The starting design is an 80-residue minibinder against thiosulfate sulfurtransferase/rhodanese-like domain-containing protein 3, isoform X1, from Rhopilema esculentum.

Starting binder: MKRKKHFSKELLKEILKDQVAQILREQGHHHHSWETIKAALRLAYRRVFKKLDSPEERETLRQAFREVMEELKAESEAAQ

Target, possibly one domain of the protein: MIRAAFFILNLILVAHAGSKEEPPIGVTVEQLFELMRSEDVTLIDVREPWELSVMGKIAGSTNIQGWKLKYALSLSSGEFKKRYGISLPAKNDCNLIFHCATGGRSLKAVTLARQMGWYCSRHLLGGFKAWKEYFE

Computed backbone of the complex, before any changes:
């Protein structure tokens, strides 16, 4: 019993200490545009639906309101696909990218996603506003 | 070493449609004539064209533009 508890605690400490470096958390609009050439980018718009109706959307994005994100990312891959029409990215996928209007809400979204195991996920710096300005 | 990929026609169509919607929304009206929609699509085309860096992608954009033109025209006629 004492030996087993020591072993389990040691495993927890090793796991906690084993990830010191995080991949870059942000992408610029130019980087996102280049990534979209690959067709394997999963772009999640965490804005409220009215923002998409009023302001527009980024092509290829899927809307999942930020407050629903934890629930959405907890679904099985089959249920996620059924509900959102796109594949749930693998945990090691670096092409899961979140965006919002200006970057604040998407920073929270990517932080949550990384805590849930999508350690290579990123978010769009400057959000939809920067995307719109890129094309102007 | 990664191979350089090219946008699919389908993604370029989505980009064009979303640019058209943004341009029309900035004009502030709900109802747009076909001539206004067509002008918006031509502006969207120029905006996206400037961001592409290969003749092959630009040709794919021309194909996407033609298909979006037909789709928006059909939608405009159906809304009459």
């Amino acid at each position: 019993m004492i030996r087993a508890a020591f072993f389990i605690l040691n495993l927890i400490l090793v796991a906690h200490a084993g990830s010191k470096e995080e991949p870059p958390i942000g992408v610029t609009v130019e980087q996102l545009f280049e990534l979209m050439r690959s067709e394997d980018v999963t772009l999640i718009d965490v804005r409220e639906p009215w923002e998409l109706s009023v302001m527009g959307k980024i092509a290829g994005s899927t809307n999942i309101q930020g407050w629903k994100l934890k629930y959405a990312l907890s679904l099985s891959s089959g249920e996620f696909k059924k509900r959102y029409g796109i594949s749930l990215p693998a945990k090691n996928d670096c092409n899961l990218i979140f965006h919002c209007a200006t970057g604040g809400r998407s920073l929270k979204a990517v932080t949550l996603a990384r805590q849930m195991g999508w350690y290579c996920s990123r978010h769009l710096l400057g959000g939809f506003k920067a995307w719109k300005e890129y094309f102007e | 070493m990664k191979r350089k990929k090219h946008f699919s026609k389908e993604l370029l169509k989505e980009i064009l449609k979303d640019q058209v919607a943004q341009i029309l929304r900035e004009q502030g009206h709900h109802h747009h004539s076909w001539e206004t929609i067509k002008a918006a699509l031509r502006l969207a085309y120029r905006r996206v064209f400037k961001k592409l860096d290969s003749p092959e992608e630009r040709e794919t954009l021309r194909q996407a533009f033609r298909e979006v033109m037909e789709e928006l025209k059909a939608e405009s006629e159906a809304a009459q």

All structures and outcomes here are computed, with the effect of each swap inferred from a predicted interface rather than measured.

The binder's first helix runs along the target, with L11 against target M36 and A59, I15 and D18 against A59, Q19 against F135, and R25 against V54 and M55. Binder E26 forms a salt bridge with target K132. From the second helix, K51 lies against target F33, Y134 and F135. Binder F7 meets target F33, M36 and R37, while binder D53 and E57 both pair with the charge of R37. This design is the first lead.

## Trial 1: L11V/E57S

With L11V/E57S, predicted binding drops. In the binder's first helix, L11 rests against target M36 and A59, whereas the shorter valine only grazes M36. In the third helix, serine gives up the glutamate's salt bridge to target R37. Either loss could contribute.

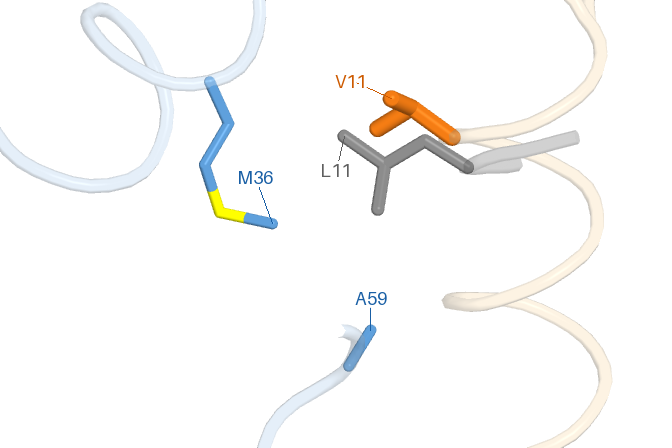
L11V near target M36 and A59, with the old side chain gray, the new one orange and target residues blue. Only one of the repeated predictions is pictured each time, with dashes for its possible hydrogen bonds; a bond that most other predictions lack is treated as absent in the text.

## Trial 2: D53E

Adding D53E should make binding no different. The aspartate, in a binder loop, forms a salt bridge with target R37, while the longer glutamate finds no lasting partner. That bridge appears dispensable, and the swap is not kept.

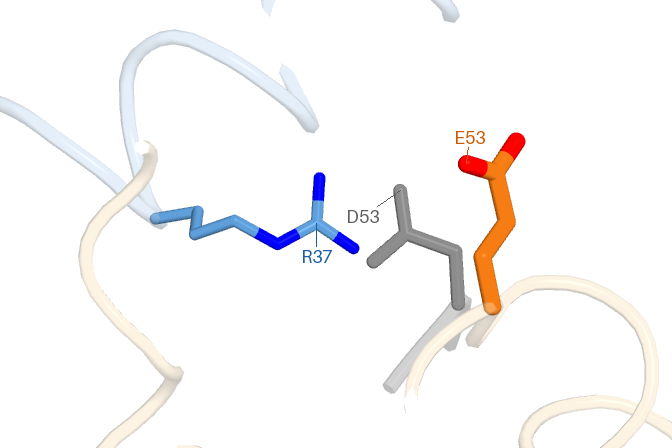
D53E beside target R37.

## Trial 3: I15L/R25I

With I15L/R25I, the binder is predicted to hold the target more firmly. Both swaps lie in the first helix. Leucine keeps the isoleucine's contact with target A59 and also reaches F135. I25 loses the arginine's hydrogen bonds to the backbone of target V54 and M55 but still lies against both. Nonpolar side chains plausibly suit these nonpolar patches, although neither swap is isolated. This variant becomes the current lead.

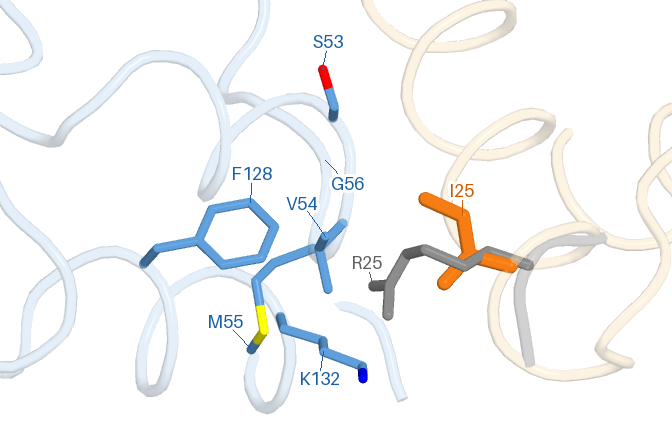
R25I with target V54, M55, F128 and K132.

## Trial 4: D18S/E57K

The D18S/E57K change seems to hurt badly, and no reliable complex is predicted. In the current lead, binder D18 touches target K57 and A59 and hydrogen-bonds to the A59 backbone. Serine may be too small to replace it, while lysine at binder position 57 would bring a positive charge toward target R37. Without a trustworthy structure, both explanations are tentative.

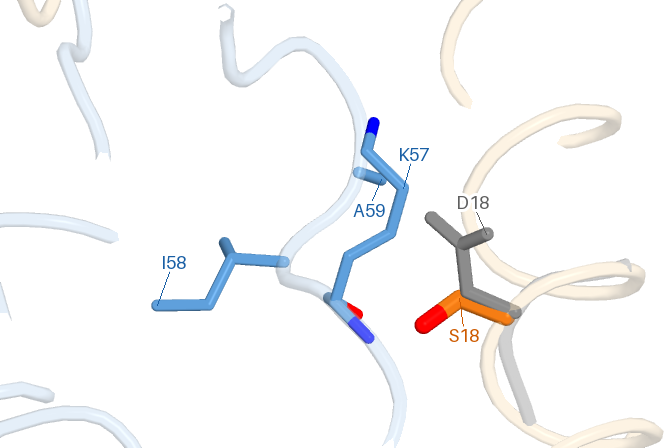
D18S near target K57, I58 and A59, with the variant laid onto the earlier design's pose.

## Trial 5: P55E

Predicted binding of the P55E variant is on par with that of the current lead. Neither proline nor glutamate at this third-helix position makes sustained contact with the target. Binder D53 regains its salt bridge to target R37 without evident benefit, and the swap is dropped.

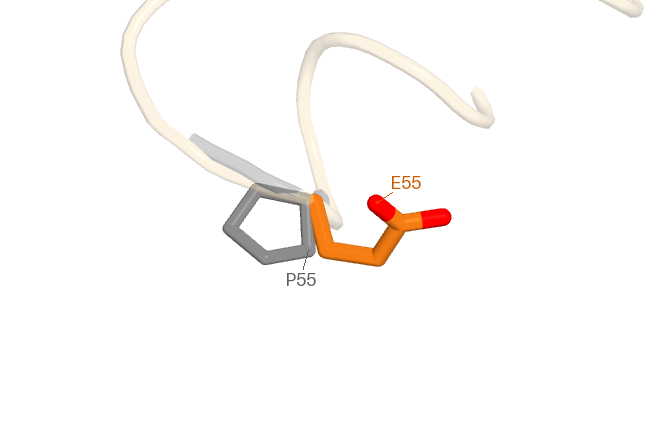
P55E, with no target residue close enough to be drawn.

## Trial 6: D18I/R47Y

With D18I/R47Y, modelled binding falls steeply, and the binder's placement becomes uncertain. Isoleucine lacks a polar side chain for the spot where binder D18 hydrogen-bonds to the backbone of target A59. R47, in the second helix, only brushes target F135 beforehand, but a bulky tyrosine could still disturb its surroundings. The two effects cannot be separated.

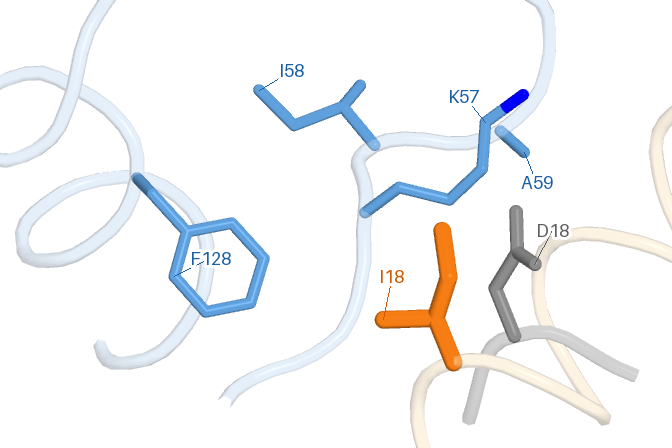
D18I with target K57, I58, A59 and F128.

## Trial 7: R3K/L11R

Adding R3K/L11R should leave binding about the same. Binder position 3 stays clear of the target with either residue. R11 retains only a glancing contact with target M36, and binder E14 loses its hold on target A59 and G60. These losses cost surprisingly little, suggesting some tolerance at position 11. The current lead stands.

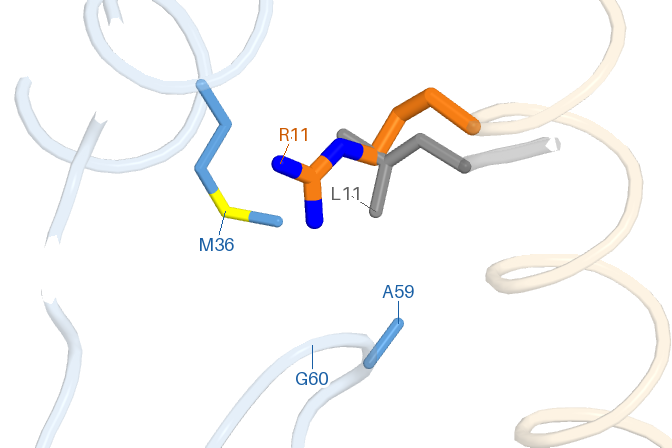
L11R near target M36, A59 and G60.

## Trial 8: L11V/L52F

With L11V/L52F, the binder is expected to hold the target far less firmly. V11 loses target M36 and only skims A59. In the loop after the second helix, F52 keeps the leucine's contact with target F33 and adds R37, while binder E57 no longer lies against R37. The ring may crowd this corner, but valine also appears in the unfavorable first trial and may share the blame.

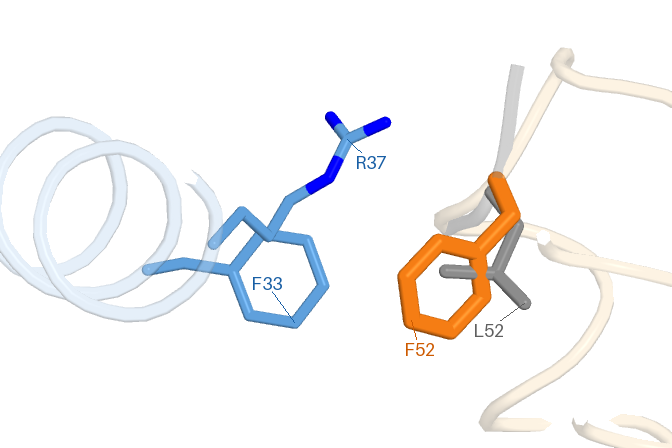
L52F beside target F33 and R37.

## Trial 9: M1A/E14Y

The M1A/E14Y change seems to hurt predicted binding. The binder's first residue has no regular target contact in either form, making position 14 the likelier cause. There, glutamate rests against target A59 and hydrogen-bonds to the G60 backbone. Tyrosine loses that bond and hardly reaches A59, and binder L11 also slips off A59. A large ring may fit this loop poorly.

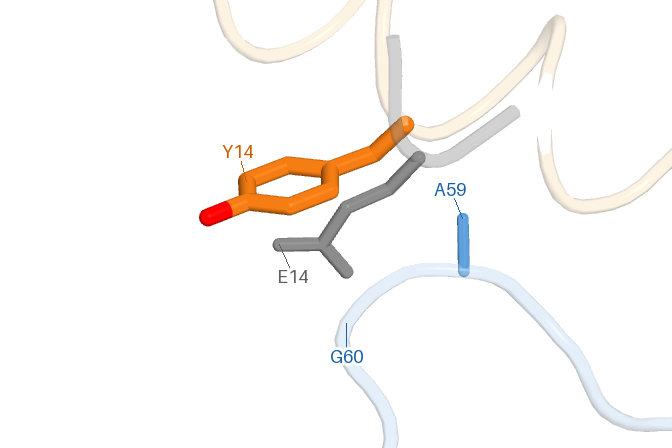
E14Y near target A59 and G60.

## Trial 10: E57D

The E57D variant is computed to bind more strongly than the current lead. The shorter acid keeps the negative charge but loses the salt bridge to target R37, which it now only grazes. Meanwhile, binder K4 settles against target R37 and S38 and forms a backbone hydrogen bond with S38, as binder K5 leaves S38. The local contacts do not explain the gain, though this rearrangement may. E57D is carried forward.

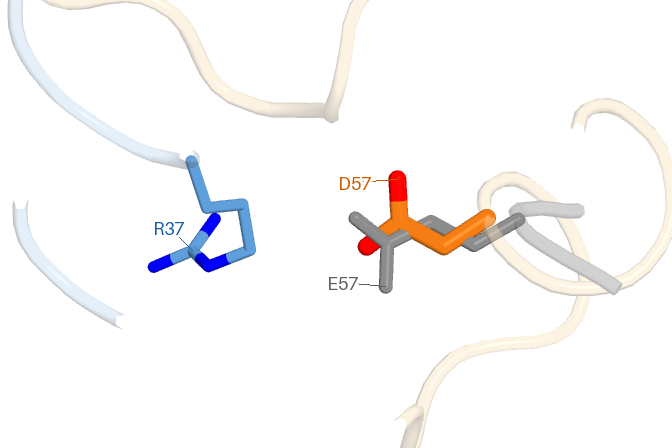
E57D beside target R37.

## Trial 11: H30A

With H30A, predicted binding holds steady. This binder loop position has no persistent target contact before or after, so removing the imidazole ring apparently costs nothing. Binder K4 loses its contact with target R37 without consequence. The swap is not retained.

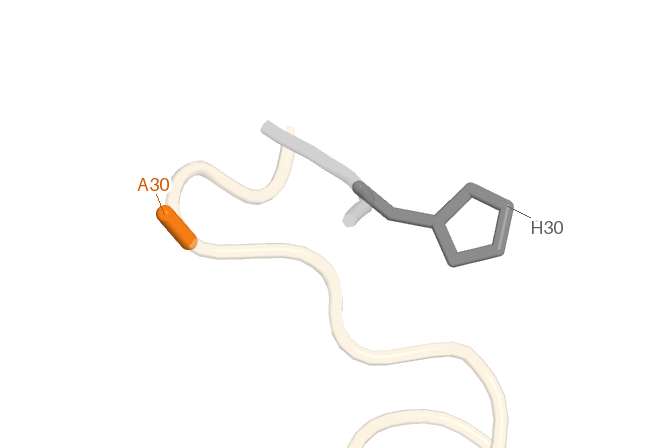
H30A, with the old binder laid onto the new pose and no target residue close enough to be drawn.

## Trial 12: Q22G/L52R

Adding Q22G/L52R should make binding much weaker, and the prediction settles on no dependable arrangement. Beforehand, binder Q22 lies against target F128 and L52 against target F33. Glycine removes the former side chain and may loosen the first helix. Arginine places a charge by an aromatic patch, near the like-charged target R37. Either could be damaging.

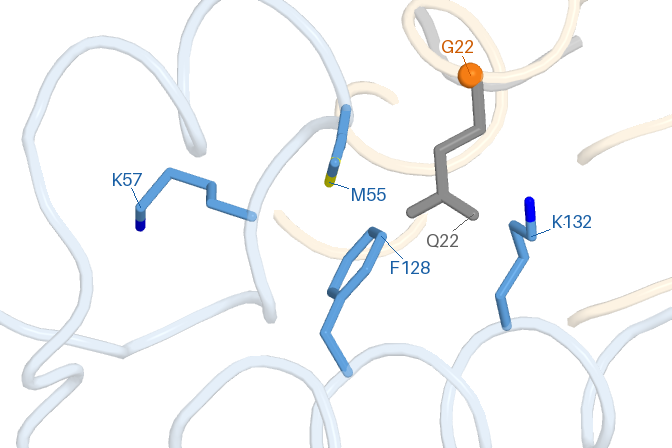
Q22G near target M55, K57, F128 and K132, with the variant laid onto the earlier design's pose.

## Trial 13: K51Y

With K51Y, the binder is predicted to hold the target much less firmly. Yet tyrosine, like lysine, touches target F33, Y134 and F135 and hydrogen-bonds to the Y134 backbone. Binder D18 even gains a salt bridge with target K57. The contacts do not account for the decline, though a flexible lysine may fit among these rings better than another rigid ring does.

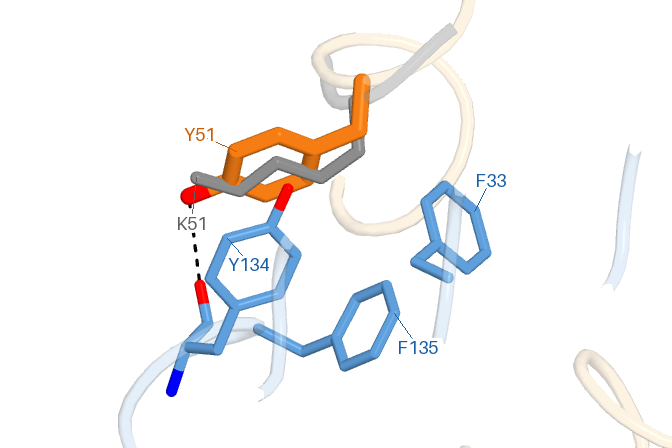
K51Y among target F33, Y134 and F135.

## Trial 14: K5M/F7L

The K5M/F7L change seems to hurt predicted binding severely. In the binder's N-terminal loop, M5 loses the backbone hydrogen bond that K5 makes to target R37. L7 still meets target F33, M36 and R37, but offers less surface than phenylalanine, and binder K51 loses F33. Poorer filling around F33 is a possible cause, which a new salt bridge between binder D57 and target R37 does not offset.

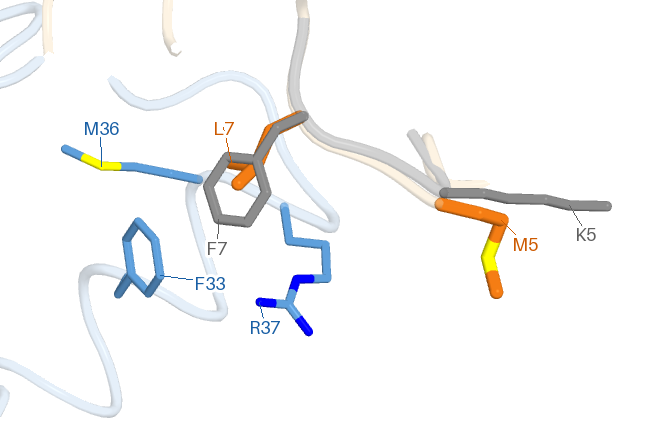
F7L and K5M with target F33, M36 and R37.

## Trial 15: R3K/L15N

Modelled binding of the R3K/L15N variant is weaker than that of the current lead. Binder L15 by now contacts target F33, A59, W131 and F135, and asparagine keeps only A59. A small polar amide is probably a poor match for this hydrophobic pocket. K3 also loses a salt bridge that R3 makes with target E39 in this lead, so both swaps may matter.

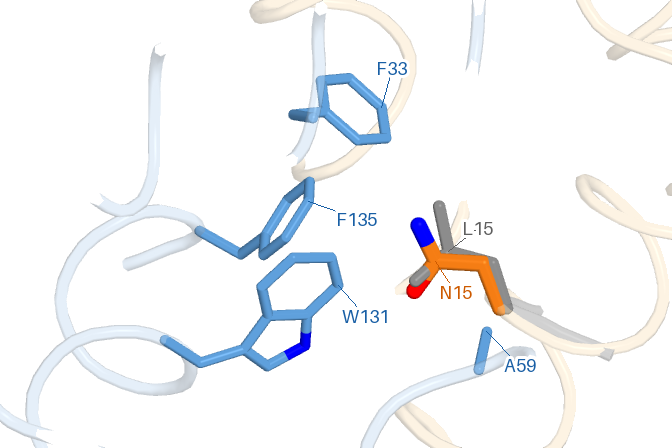
L15N with target F33, A59, W131 and F135.

## Trial 16: L15F/Q22E

With L15F/Q22E, predicted binding drops sharply. Binder F15 keeps target F33, A59 and W131 but trades F135 for M36, suggesting that the larger ring sits differently in the pocket. E22 leaves target F128 for K132, with no salt bridge despite their opposite charges. Binder K4 also loses contacts with target R37, S38 and E39. Neither swap can be singled out.

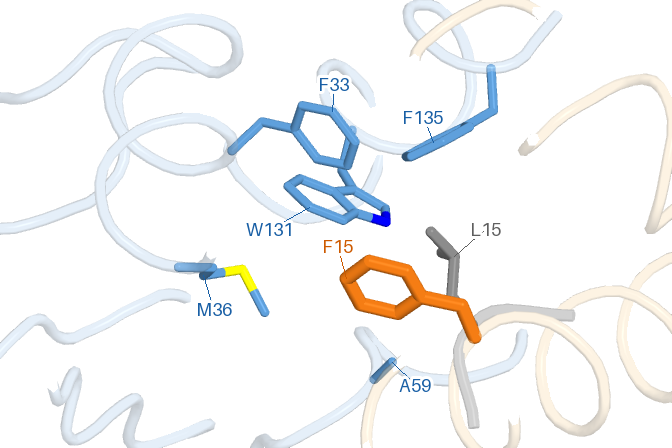
L15F with target F33, M36, A59, W131 and F135.

## Trial 17: K5W/D18M

Adding K5W/D18M should make binding far weaker, with no credible binding mode emerging. In the current lead, binder K5 makes a backbone hydrogen bond to target R37, and D18 touches target K57 and bonds to the A59 backbone. Tryptophan's bulk could displace the N-terminal loop, while methionine puts a long nonpolar chain at a partly polar site. Both readings remain conjecture.

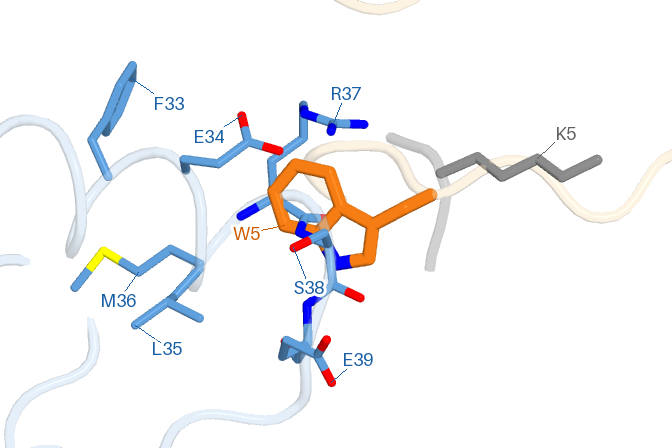
K5W near target residues F33 through E39, with the variant laid onto the earlier design's pose.

## Trial 18: D18T/Q22I

With D18T/Q22I, the binder is predicted to hold the target more firmly. T18 gives up the hydrogen bond to the target A59 backbone but lies against both K57 and A59, so that bond is evidently not essential. I22 keeps the glutamine's contact with target F128 and adds K132. Compact, branched side chains may fit this surface more snugly, though the credit belongs to the pair. Both swaps enter the current lead.

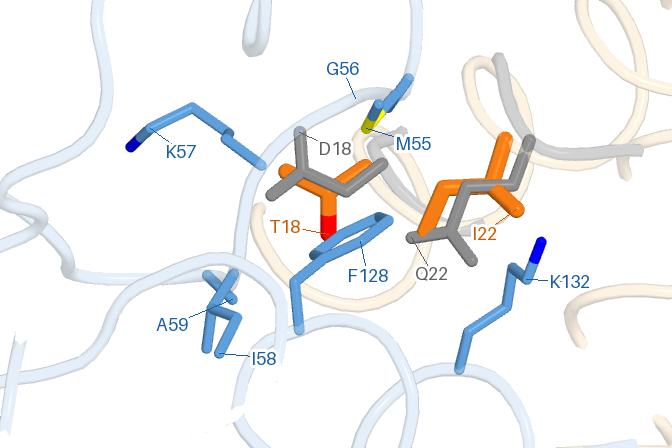
Q22I and D18T with target M55, K57, A59, F128 and K132.

## Trial 19: H6N/I22W

The H6N/I22W change seems to hurt predicted binding. Binder position 6 only brushes target R37 with either residue. W22 keeps target F128 and K132 and adds W131, but the extra contact brings no net gain. Binder K5 loses its backbone hydrogen bond to target R37, and binder K4 moves near that like charge. These shifts could stem from either swap, and neither is kept.

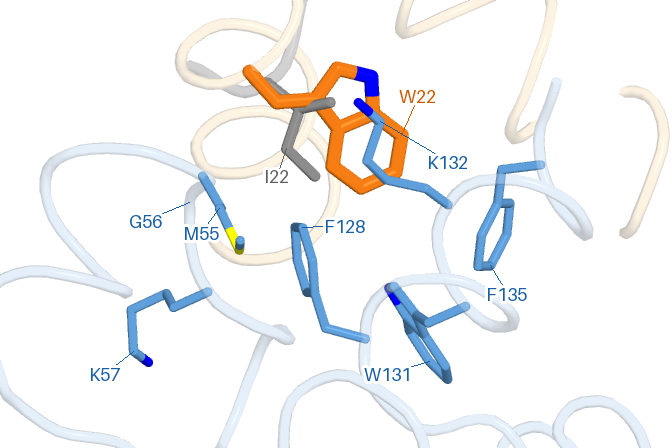
I22W with target M55, K57, F128, W131, K132 and F135.

## The final design

The best design overall comes from trial 18 and carries I15L/D18T/Q22I/R25I/E57D. Its predicted binding is far stronger than that of the start, and its modelled interface is confident.

Final binder: MKRKKHFSKELLKELLKTQVAIILIEQGHHHHSWETIKAALRLAYRRVFKKLDSPEDRETLRQAFREVMEELKAESEAAQ

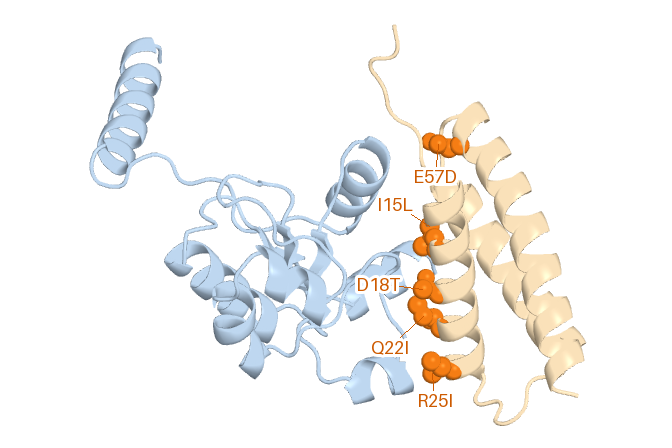
The whole final complex, with the target pale blue, the binder pale orange and side chains that differ from the start shown as orange spheres.

## What the target wants

The predictions favor a first helix that presents modestly sized, mostly nonpolar side chains. Binder L15 sits against target F33, A59 and F135, T18 against K57 and A59, I22 against F128 and K132, and I25 against V54 and M55. Polar anchors flank them: binder E14 pairs with target K57 and the G60 backbone, and E26 with K132. These assignments are inferences, since the helix swaps all come in pairs.

Around target F33, the predictions favor keeping the binder's aromatic F7, flexible K51 and aliphatic L52, with K5 holding the loop against target R37 and S38. Only for K51 does a lone swap support this. Aspartate is preferred to glutamate at binder position 57, and salt bridges to target R37 seem optional. Binder positions 30 and 55, away from the interface, tolerate the swaps tried.

The predictions mainly disfavor added bulk, as every variant introducing an aromatic ring, at binder position 5, 14, 15, 22, 47, 51 or 52, fares worse. Variants with V11, N15, G22, E22, or serine, isoleucine or methionine at position 18 also decline, always alongside another swap. Close fit appears to matter more here than additional contacts.